Q: The target is an ArsR family transcriptional regulator from Nitrososphaeria, possibly just one domain of it: MLIINNNELKQNILTALADKEMLKILNLSMYNSKSVNDLIRESDISYTTVYRKIKWLLDKELLVIDKINLSPEGKKFTTFRSVLRSIVIRYKQNEIIVEAEKNVDLIGKIGGHFFSIHNTM

The starting binder is a nanobody: QVQLQESGGGLVQAGGSLRLSCAASGSDENLDAMTWYRQAPGKQREWVATMFEEMPPPYASSVEGRFTLSRDNAKNTVYLQMNSLKPEDTAVYYCNLLTESGSYWGQGTQVTVSS

Co-folded model of the target and the binder:
Amino acid sequence: MLIINNNELKQNILTALADKEMLKILNLSMYNSKSVNDLIRESDISYTTVYRKIKWLLDKELLVIDKINLSPEGKKFTTFRSVLRSIVIRYKQNEIIVEAEKNVDLIGKIGGHFFSIHNTM
Amino acid sequence: QVQLQESGGGLVQAGGSLRLSCAASGSDENLDAMTWYRQAPGKQREWVATMFEEMPPPYASSVEGRFTLSRDNAKNTVYLQMNSLKPEDTAVYYCNLLTESGSYWGQGTQVTVSS
């Protein structure tokens, strides 16, 4: 568990947890890569709302693009993962403390790609 | 074997426009998962916009309404039209193509917006 010290990130985590639909999207995608269609089907949230919430979560870097997948018909589609799992909020003495666990399997995929760009020789 | 070539960066005054291009070669890959990122000096990379087949392209809130994605499948190229540029948009802009075998990055193109 890591303490989230960045005020902007802390604010965004709190906003996402307070939003019923964002929380559902994050929960569904914490351990499994989910497409837009998966999220609509599994959450009972409309396409329009899922699109808006995914956009916000991508912008705040609470959701990432994880994989390209192939349907049985051979069509490629994108799936997403939550960046965080296991979030603990403590409120005490007018202070909010946010602790979170990162999805470490995502860090390897994303971090490796950045390293390759910066290490081109 | 995918190679990405970014172009269209440069120096521009605030309020100006640039069009970035990301051309993919060496593959017949679909451009549906091509993403623009940017990194300003001393900052972490930030997501800008993603080309999706399944939904309209989403944009970061900092650029929405000013930046527009488009594509030319015949040229295997994605474009980022950047209007009403601000000094805060100054960064190296990278394109990324996510494929089944992994992801590919371009070399980056510098965008500098002067006040």

Where do they meet?

A: With each chain numbered sequentially, the nanobody's CDR2 lies across the target's helical V36, Y51 and K55 and its strand residues I65, F77, T78 and F80. Framework residues meet the target's K55, L58 and D59, while CDR1 and CDR3 reach its I68. Every structure here, and every gain, loss or tie, is computed rather than measured.

Q: The binder's S103, in CDR3, has no steady contact with the target. What does S103K do?

A: Predicted affinity holds about level, so the starting design remains the incumbent, the best so far. The lysine only grazes the target's I65, D66 and K109, probably too lightly to matter.

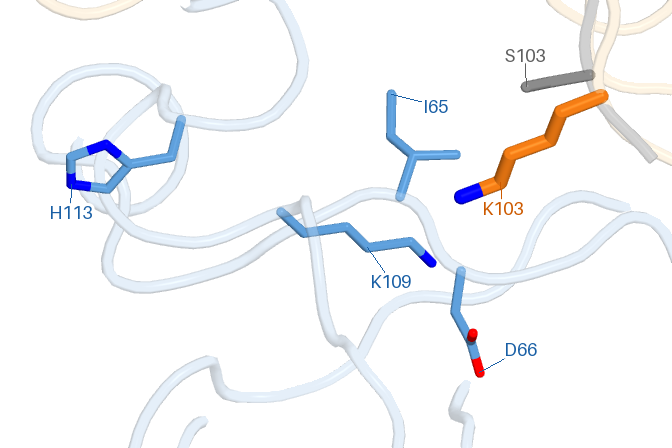
S103K near the target's I65, D66, K109 and H113, with the old side chain gray, the new one orange and target residues blue. These views use one predicted model apiece and draw its polar contacts as dashes; the description keeps to bonds found in a majority of the models.

Q: The binder's L31, in CDR1, also lacks a steady contact. What about L31D?

A: Computed binding goes up, and this design becomes the incumbent. The aspartate rests against the target's K76, which also gains a salt bridge with the binder's D32 and contact with its E100, while the binder's A33 leaves the target's I68. Added negative charge plausibly helps settle these loops around the lysine.

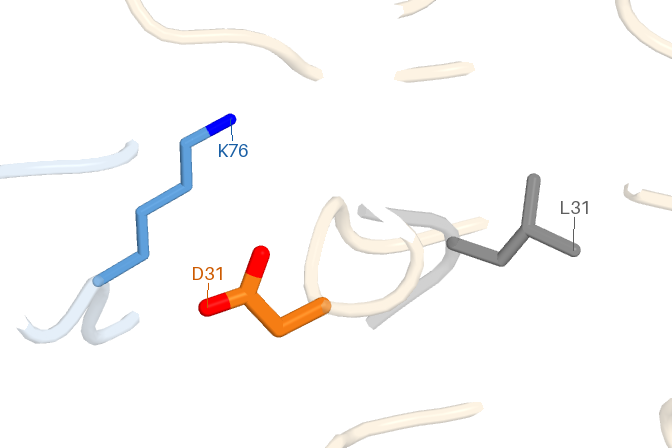
L31D beside the target's K76, with the old binder laid onto the new pose.

Q: In CDR3, the binder's T99 just brushes the target's I68. How does T99F fare?

A: The modelled interface deteriorates sharply. The phenylalanine finds no lasting contact, although the binder's M55 picks up the target's Y47. A bulky ring may disturb the loop's shape without offering anything to the target.

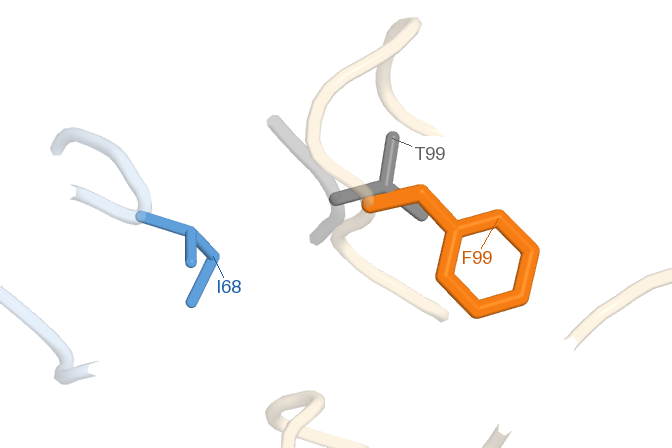
T99F and the target's I68.

Q: The binder's Y59, in CDR2, lightly touches the target's K55. What happens with Y59W?

A: Predicted affinity falls. Tryptophan makes the same faint contact, so the contacts don't explain the loss; the larger ring may be harder to accommodate.

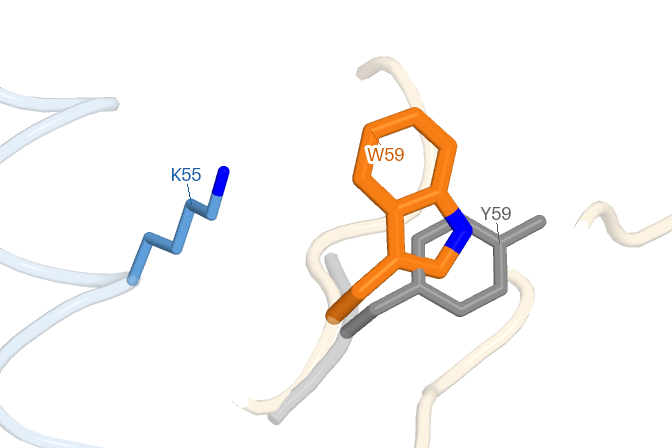
Y59W and the target's K55.

Q: The binder's D32, in CDR1, forms that salt bridge with the target's K76. What follows from D32V?

A: Computed binding goes down steeply, and the complex can no longer be placed with confidence, so its contacts can't be read. Valine removes the charge and branches close to the backbone, and either change could unsettle CDR1.

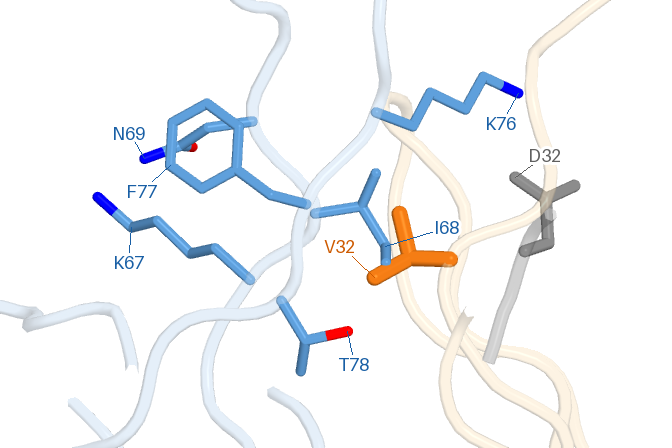
D32V laid onto the earlier design's pose, near target residues including I68, K76 and F77.

Q: The binder's E100, in CDR3, lies against the target's I68, L70 and K76. And E100V?

A: The modelled interface improves, giving a new incumbent that carries L31D and E100V. Valine keeps the same neighbours. A compact nonpolar group probably suits isoleucine, leucine and the hydrocarbon stem of lysine better than a carboxylate, which is costly to shield from water.

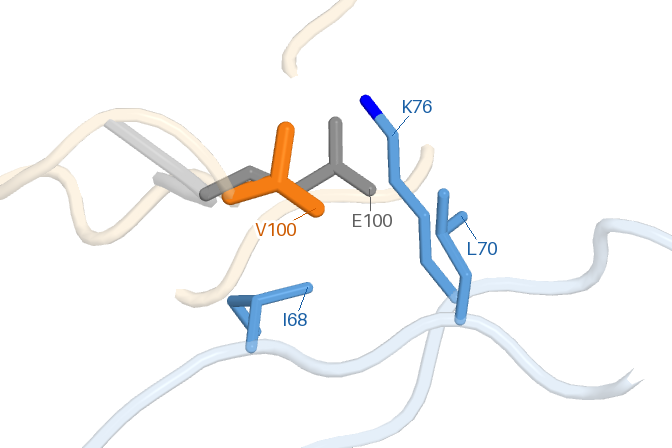
E100V against the target's I68, L70 and K76.

Q: Back at the binder's D32, paired with the target's K76, what does D32Y give?

A: A large fall in predicted affinity. Tyrosine holds no steady contact, and a new backbone hydrogen bond from the binder's N30 to the target's K76 doesn't compensate. Together with the valine result, this suggests the position needs something small and polar or acidic.

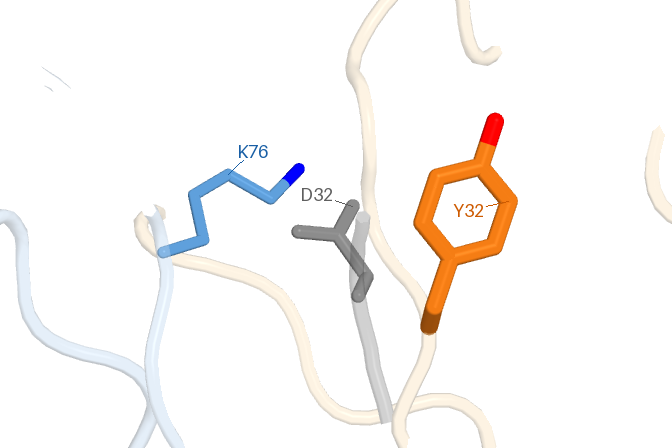
D32Y and the target's K76.

Q: The binder's P58, in CDR2, sits on the target's Y51 and K55, and its T99 skims the target's I68. What if P58M and T99N come together?

A: Computed binding goes up, and both mutations join the incumbent. Methionine keeps proline's partners and also reaches the target's I54, while asparagine still only skims I68. A longer nonpolar side chain along the helix is a plausible reason, but neither mutation is tested alone. The binder's F52 leaves the target's I65, and the D32 salt bridge disappears, so that bridge may not be all that makes the binder's aspartate valuable.

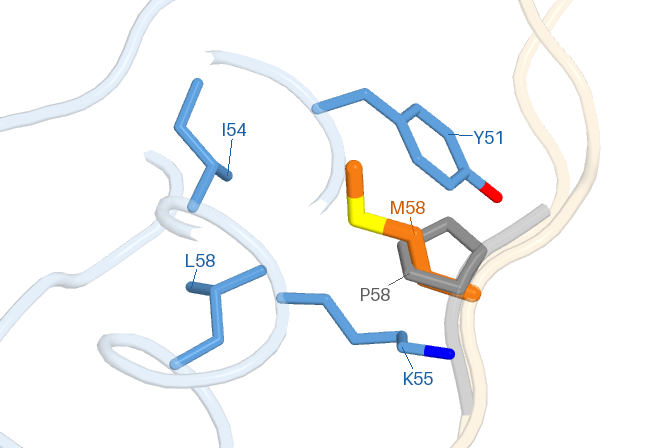
P58M beside the target's Y51, I54, K55 and L58.

Q: The binder's L98, in CDR3, nestles against the target's D66, K67 and I68. How does L98Y compare?

A: The modelled interface deteriorates. Tyrosine trades the target's K67 for I65. The binder's D32 regains its salt bridge, but its V100 loses the target's K76. The long, flat ring probably fits this strand less well than leucine.

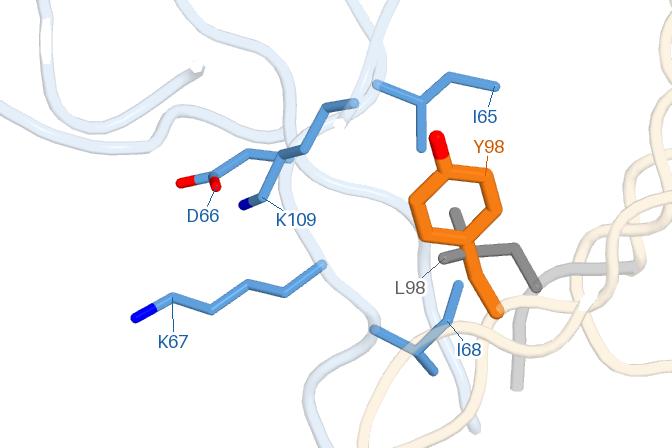
L98Y among the target's I65, D66, K67, I68 and K109.

Q: The binder's D31 contacts the target's K76, and its P56, in CDR2, both leans on the target's Y51 and hydrogen-bonds to it through the backbone. What do D31E and P56G do?

A: Predicted affinity falls. Glutamate hardly reaches K76, and glycine loses its hold on Y51. The binder's E54 also leaves the target's F77, although its F52 and M55 gain the target's I65 and Y47, respectively. Either the longer acid or a floppier CDR2 could be responsible.

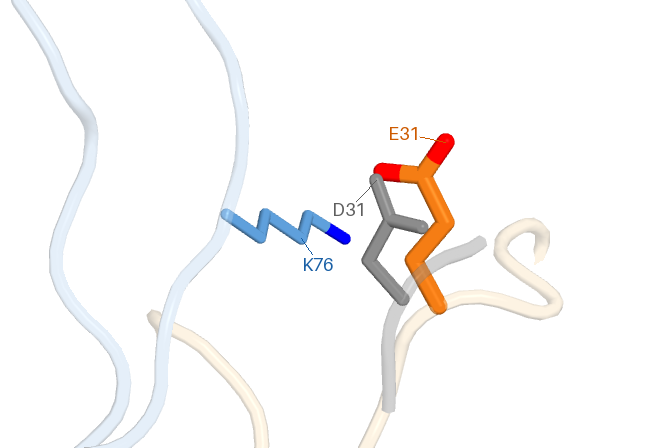
D31E and the target's K76.

Q: In CDR3, L98 covers the target's D66, K67 and I68, and V100 now touches the target's I68 and K76. What about L98G with V100L?

A: Computed binding goes down. Glycine retains only a trace of contact with I68, while the new leucine adds the target's N69 and L70. CDR1 gains contacts with the target's K76 and I68, but the binder's E54 loses a hydrogen bond to the target's T78. The gap at binder position 98 may outweigh the gains, though the pair can't be separated.

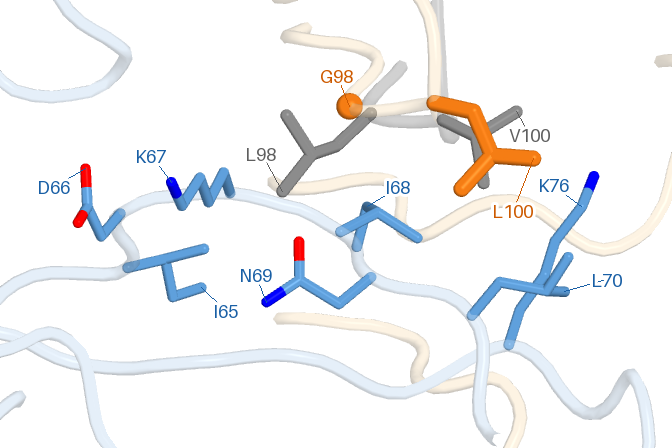
V100L and L98G along the target's I65 to L70 and K76.

Q: The binder's T35, in CDR1, grazes the target's I65, near L98 on the target's D66 to I68. How do T35K and L98I fare?

A: The modelled interface deteriorates badly, and the pose shifts. Lysine presses on the target's I65, and isoleucine touches I65 and I68. The binder's T50 loses I65, and its V100 loses the target's K76. A long, charged residue on a hydrophobic spot could displace the binder, but isoleucine's different branching may contribute.

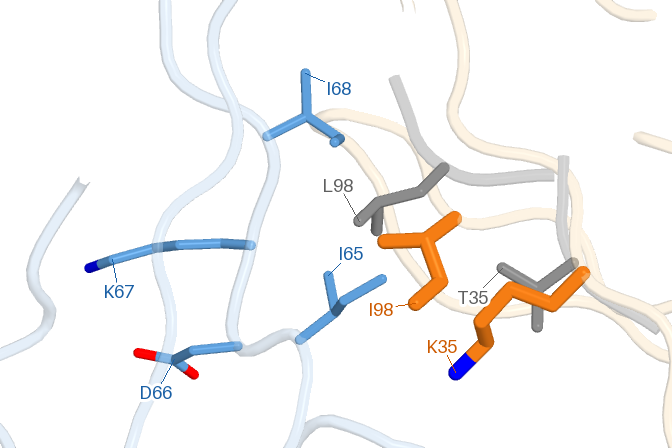
L98I and T35K beside the target's I65, D66, K67 and I68.

Q: The binder's Y59 still has only slight contact with the target's K55. What does Y59S do?

A: Predicted affinity is essentially unchanged, and the incumbent stays. Serine is just as marginal a partner for K55. The ring seems dispensable, even though enlarging it to tryptophan is unfavorable.

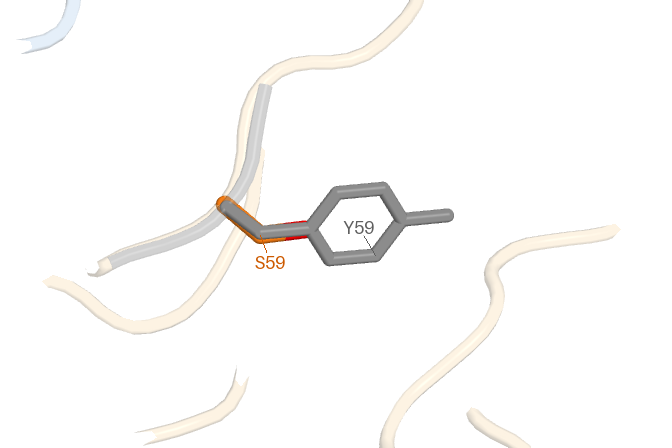
Y59S, with no target residue close enough to be drawn.

Q: In CDR2, M55 lies among the target's V36, Y51 and F80, and P56 has its packing and backbone hydrogen bond with the target's Y51. What comes of M55F with P56S?

A: Computed binding goes down. Both new residues keep those contacts, and the binder's F52 regains the target's I65, so the contacts give no clear explanation. Phenylalanine may fit less comfortably, or the loop may miss proline's stiffness.

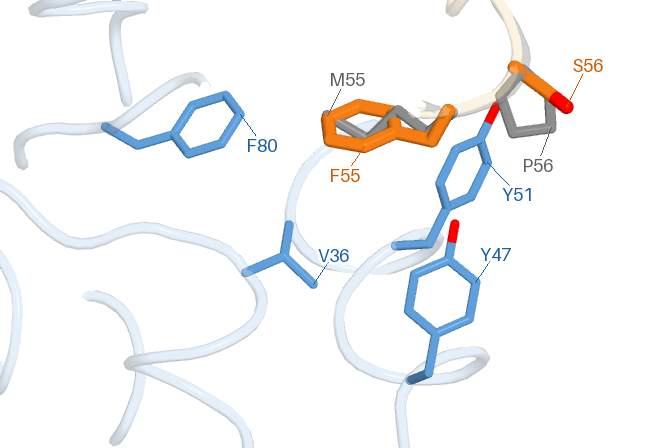
M55F and P56S near the target's V36, Y47, Y51 and F80.

Q: The binder's P57, in CDR2, makes a backbone hydrogen bond to the target's Y51, and its L98 rests on the target's D66 to I68. What about P57R plus L98N?

A: Predicted affinity falls. Arginine preserves the hydrogen bond, which needs no particular side chain, but asparagine keeps only I68. Reduced nonpolar coverage of the strand is a likely cost, and losing the proline may be another.

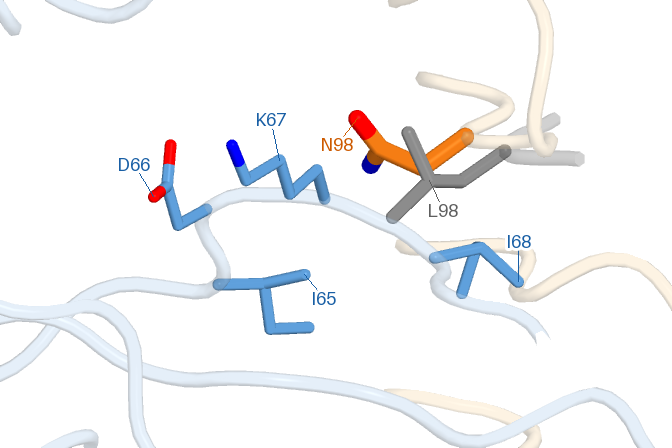
L98N beside the target's I65, D66, K67 and I68.

Q: Starting from those same contacts, what do P57I and L98S give?

A: Here computed binding goes down a long way. Isoleucine keeps the backbone bond, serine touches only the target's I68, and the binder's P56 loses its own bond to the target's Y51. The binder's D32, A33 and M55 gain contacts without rescuing it. A distorted CDR2 and an underfilled position 98 could both contribute.

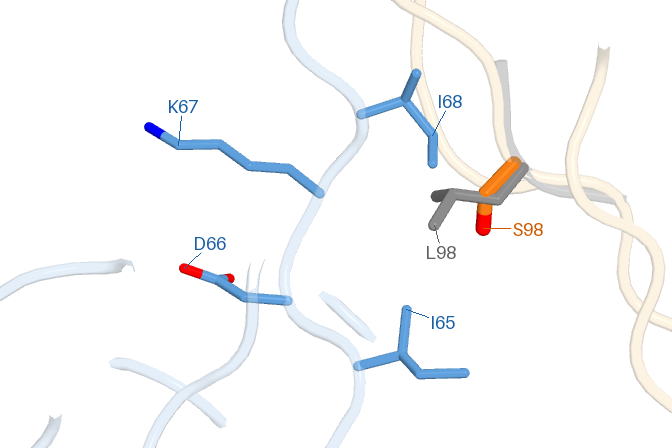
L98S beside the target's I65, D66, K67 and I68.

Q: The binder's M55 contacts the target's V36, Y51 and F80. What does M55L do by itself?

A: The modelled interface comes out about equal, so the incumbent keeps methionine. Leucine holds V36 and exchanges Y51 and F80 for the target's Y47. The binder's F52 and W105 also pick up the target's I65 and F114, respectively. A similarly sized aliphatic residue apparently offers an equivalent fit.

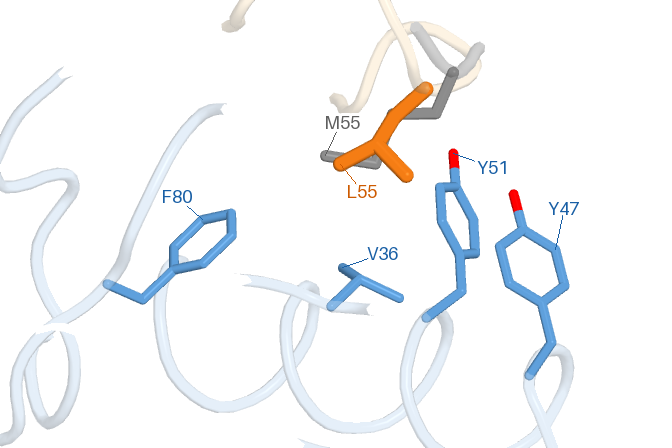
M55L among the target's V36, Y47, Y51 and F80.

Q: The binder's T50, in CDR2, sits against the target's I65. What is the effect of T50G?

A: Predicted affinity falls heavily. Glycine loses I65, and although the binder's F52 takes up that contact, hydrogen bonds vanish between the binder's E54 and the target's T78, and between the binder's P56 and the target's Y51. Threonine probably braces CDR2 as well as covering I65.

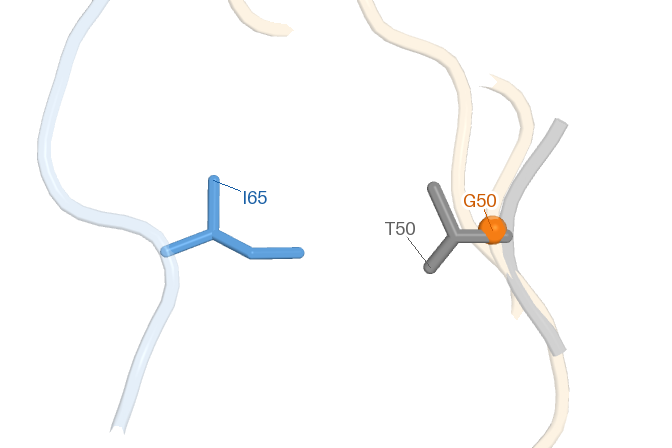
T50G and the target's I65.

Q: The binder's S101, in CDR3, makes no lasting contact. What about S101R?

A: Computed binding stays about where it is, and the mutation isn't kept. Arginine finds no steady partner either, and likely remains in solvent.

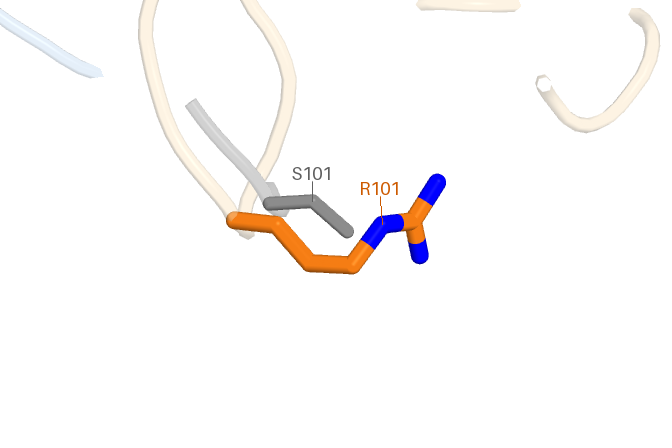
S101R, with no target residue near enough to be drawn.

Q: Which design is best overall?

A: The one carrying L31D, P58M, T99N and E100V. Its predicted affinity is far above that of the start, and its interface is modelled with confidence: QVQLQESGGGLVQAGGSLRLSCAASGSDENDDAMTWYRQAPGKQREWVATMFEEMPPMYASSVEGRFTLSRDNAKNTVYLQMNSLKPEDTAVYYCNLLNVSGSYWGQGTQVTVSS

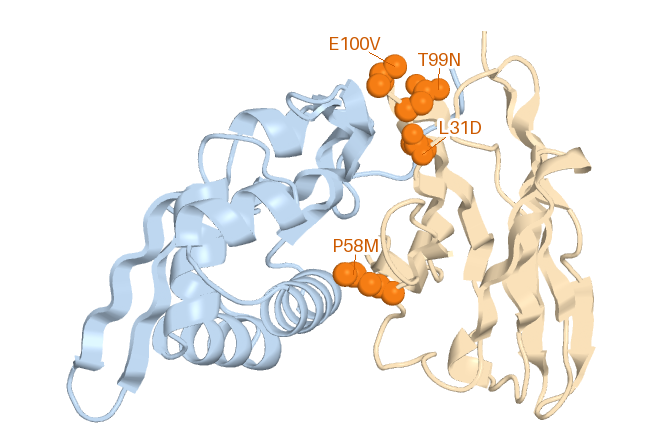
The whole final complex, with the target pale blue, the binder pale orange and side chains that differ from the start as orange spheres.

Q: What does this target want from a binder?

A: The predictions favor a well-braced CDR2, with T50 on the target's I65, F52 on its T78 and F80, and E54 hydrogen-bonded to its T78. Methionine or leucine suits binder position 55, and methionine at 58, seen only alongside N99, covers the target's Y51, I54 and K55. The binder's P56 and P57 hydrogen-bond to Y51 and seem worth keeping, though they are only replaced alongside other mutations.

Along the target's D66 to I68, the predictions favor leucine at binder position 98 and nonpolar valine at 100, with aspartates at 31 and 32 near the target's K76. The framework's W47, S61 and E64 meet the target's L58, D59 and K55, but go untested.

The changes to avoid, by these estimates, are valine or tyrosine at binder position 32, glycine at 50, tryptophan at 59 and phenylalanine at 99. Every design that replaces L98 also loses ground, most severely when it includes T35K or P57I. Positive charge at 101 or 103 brings no predicted benefit.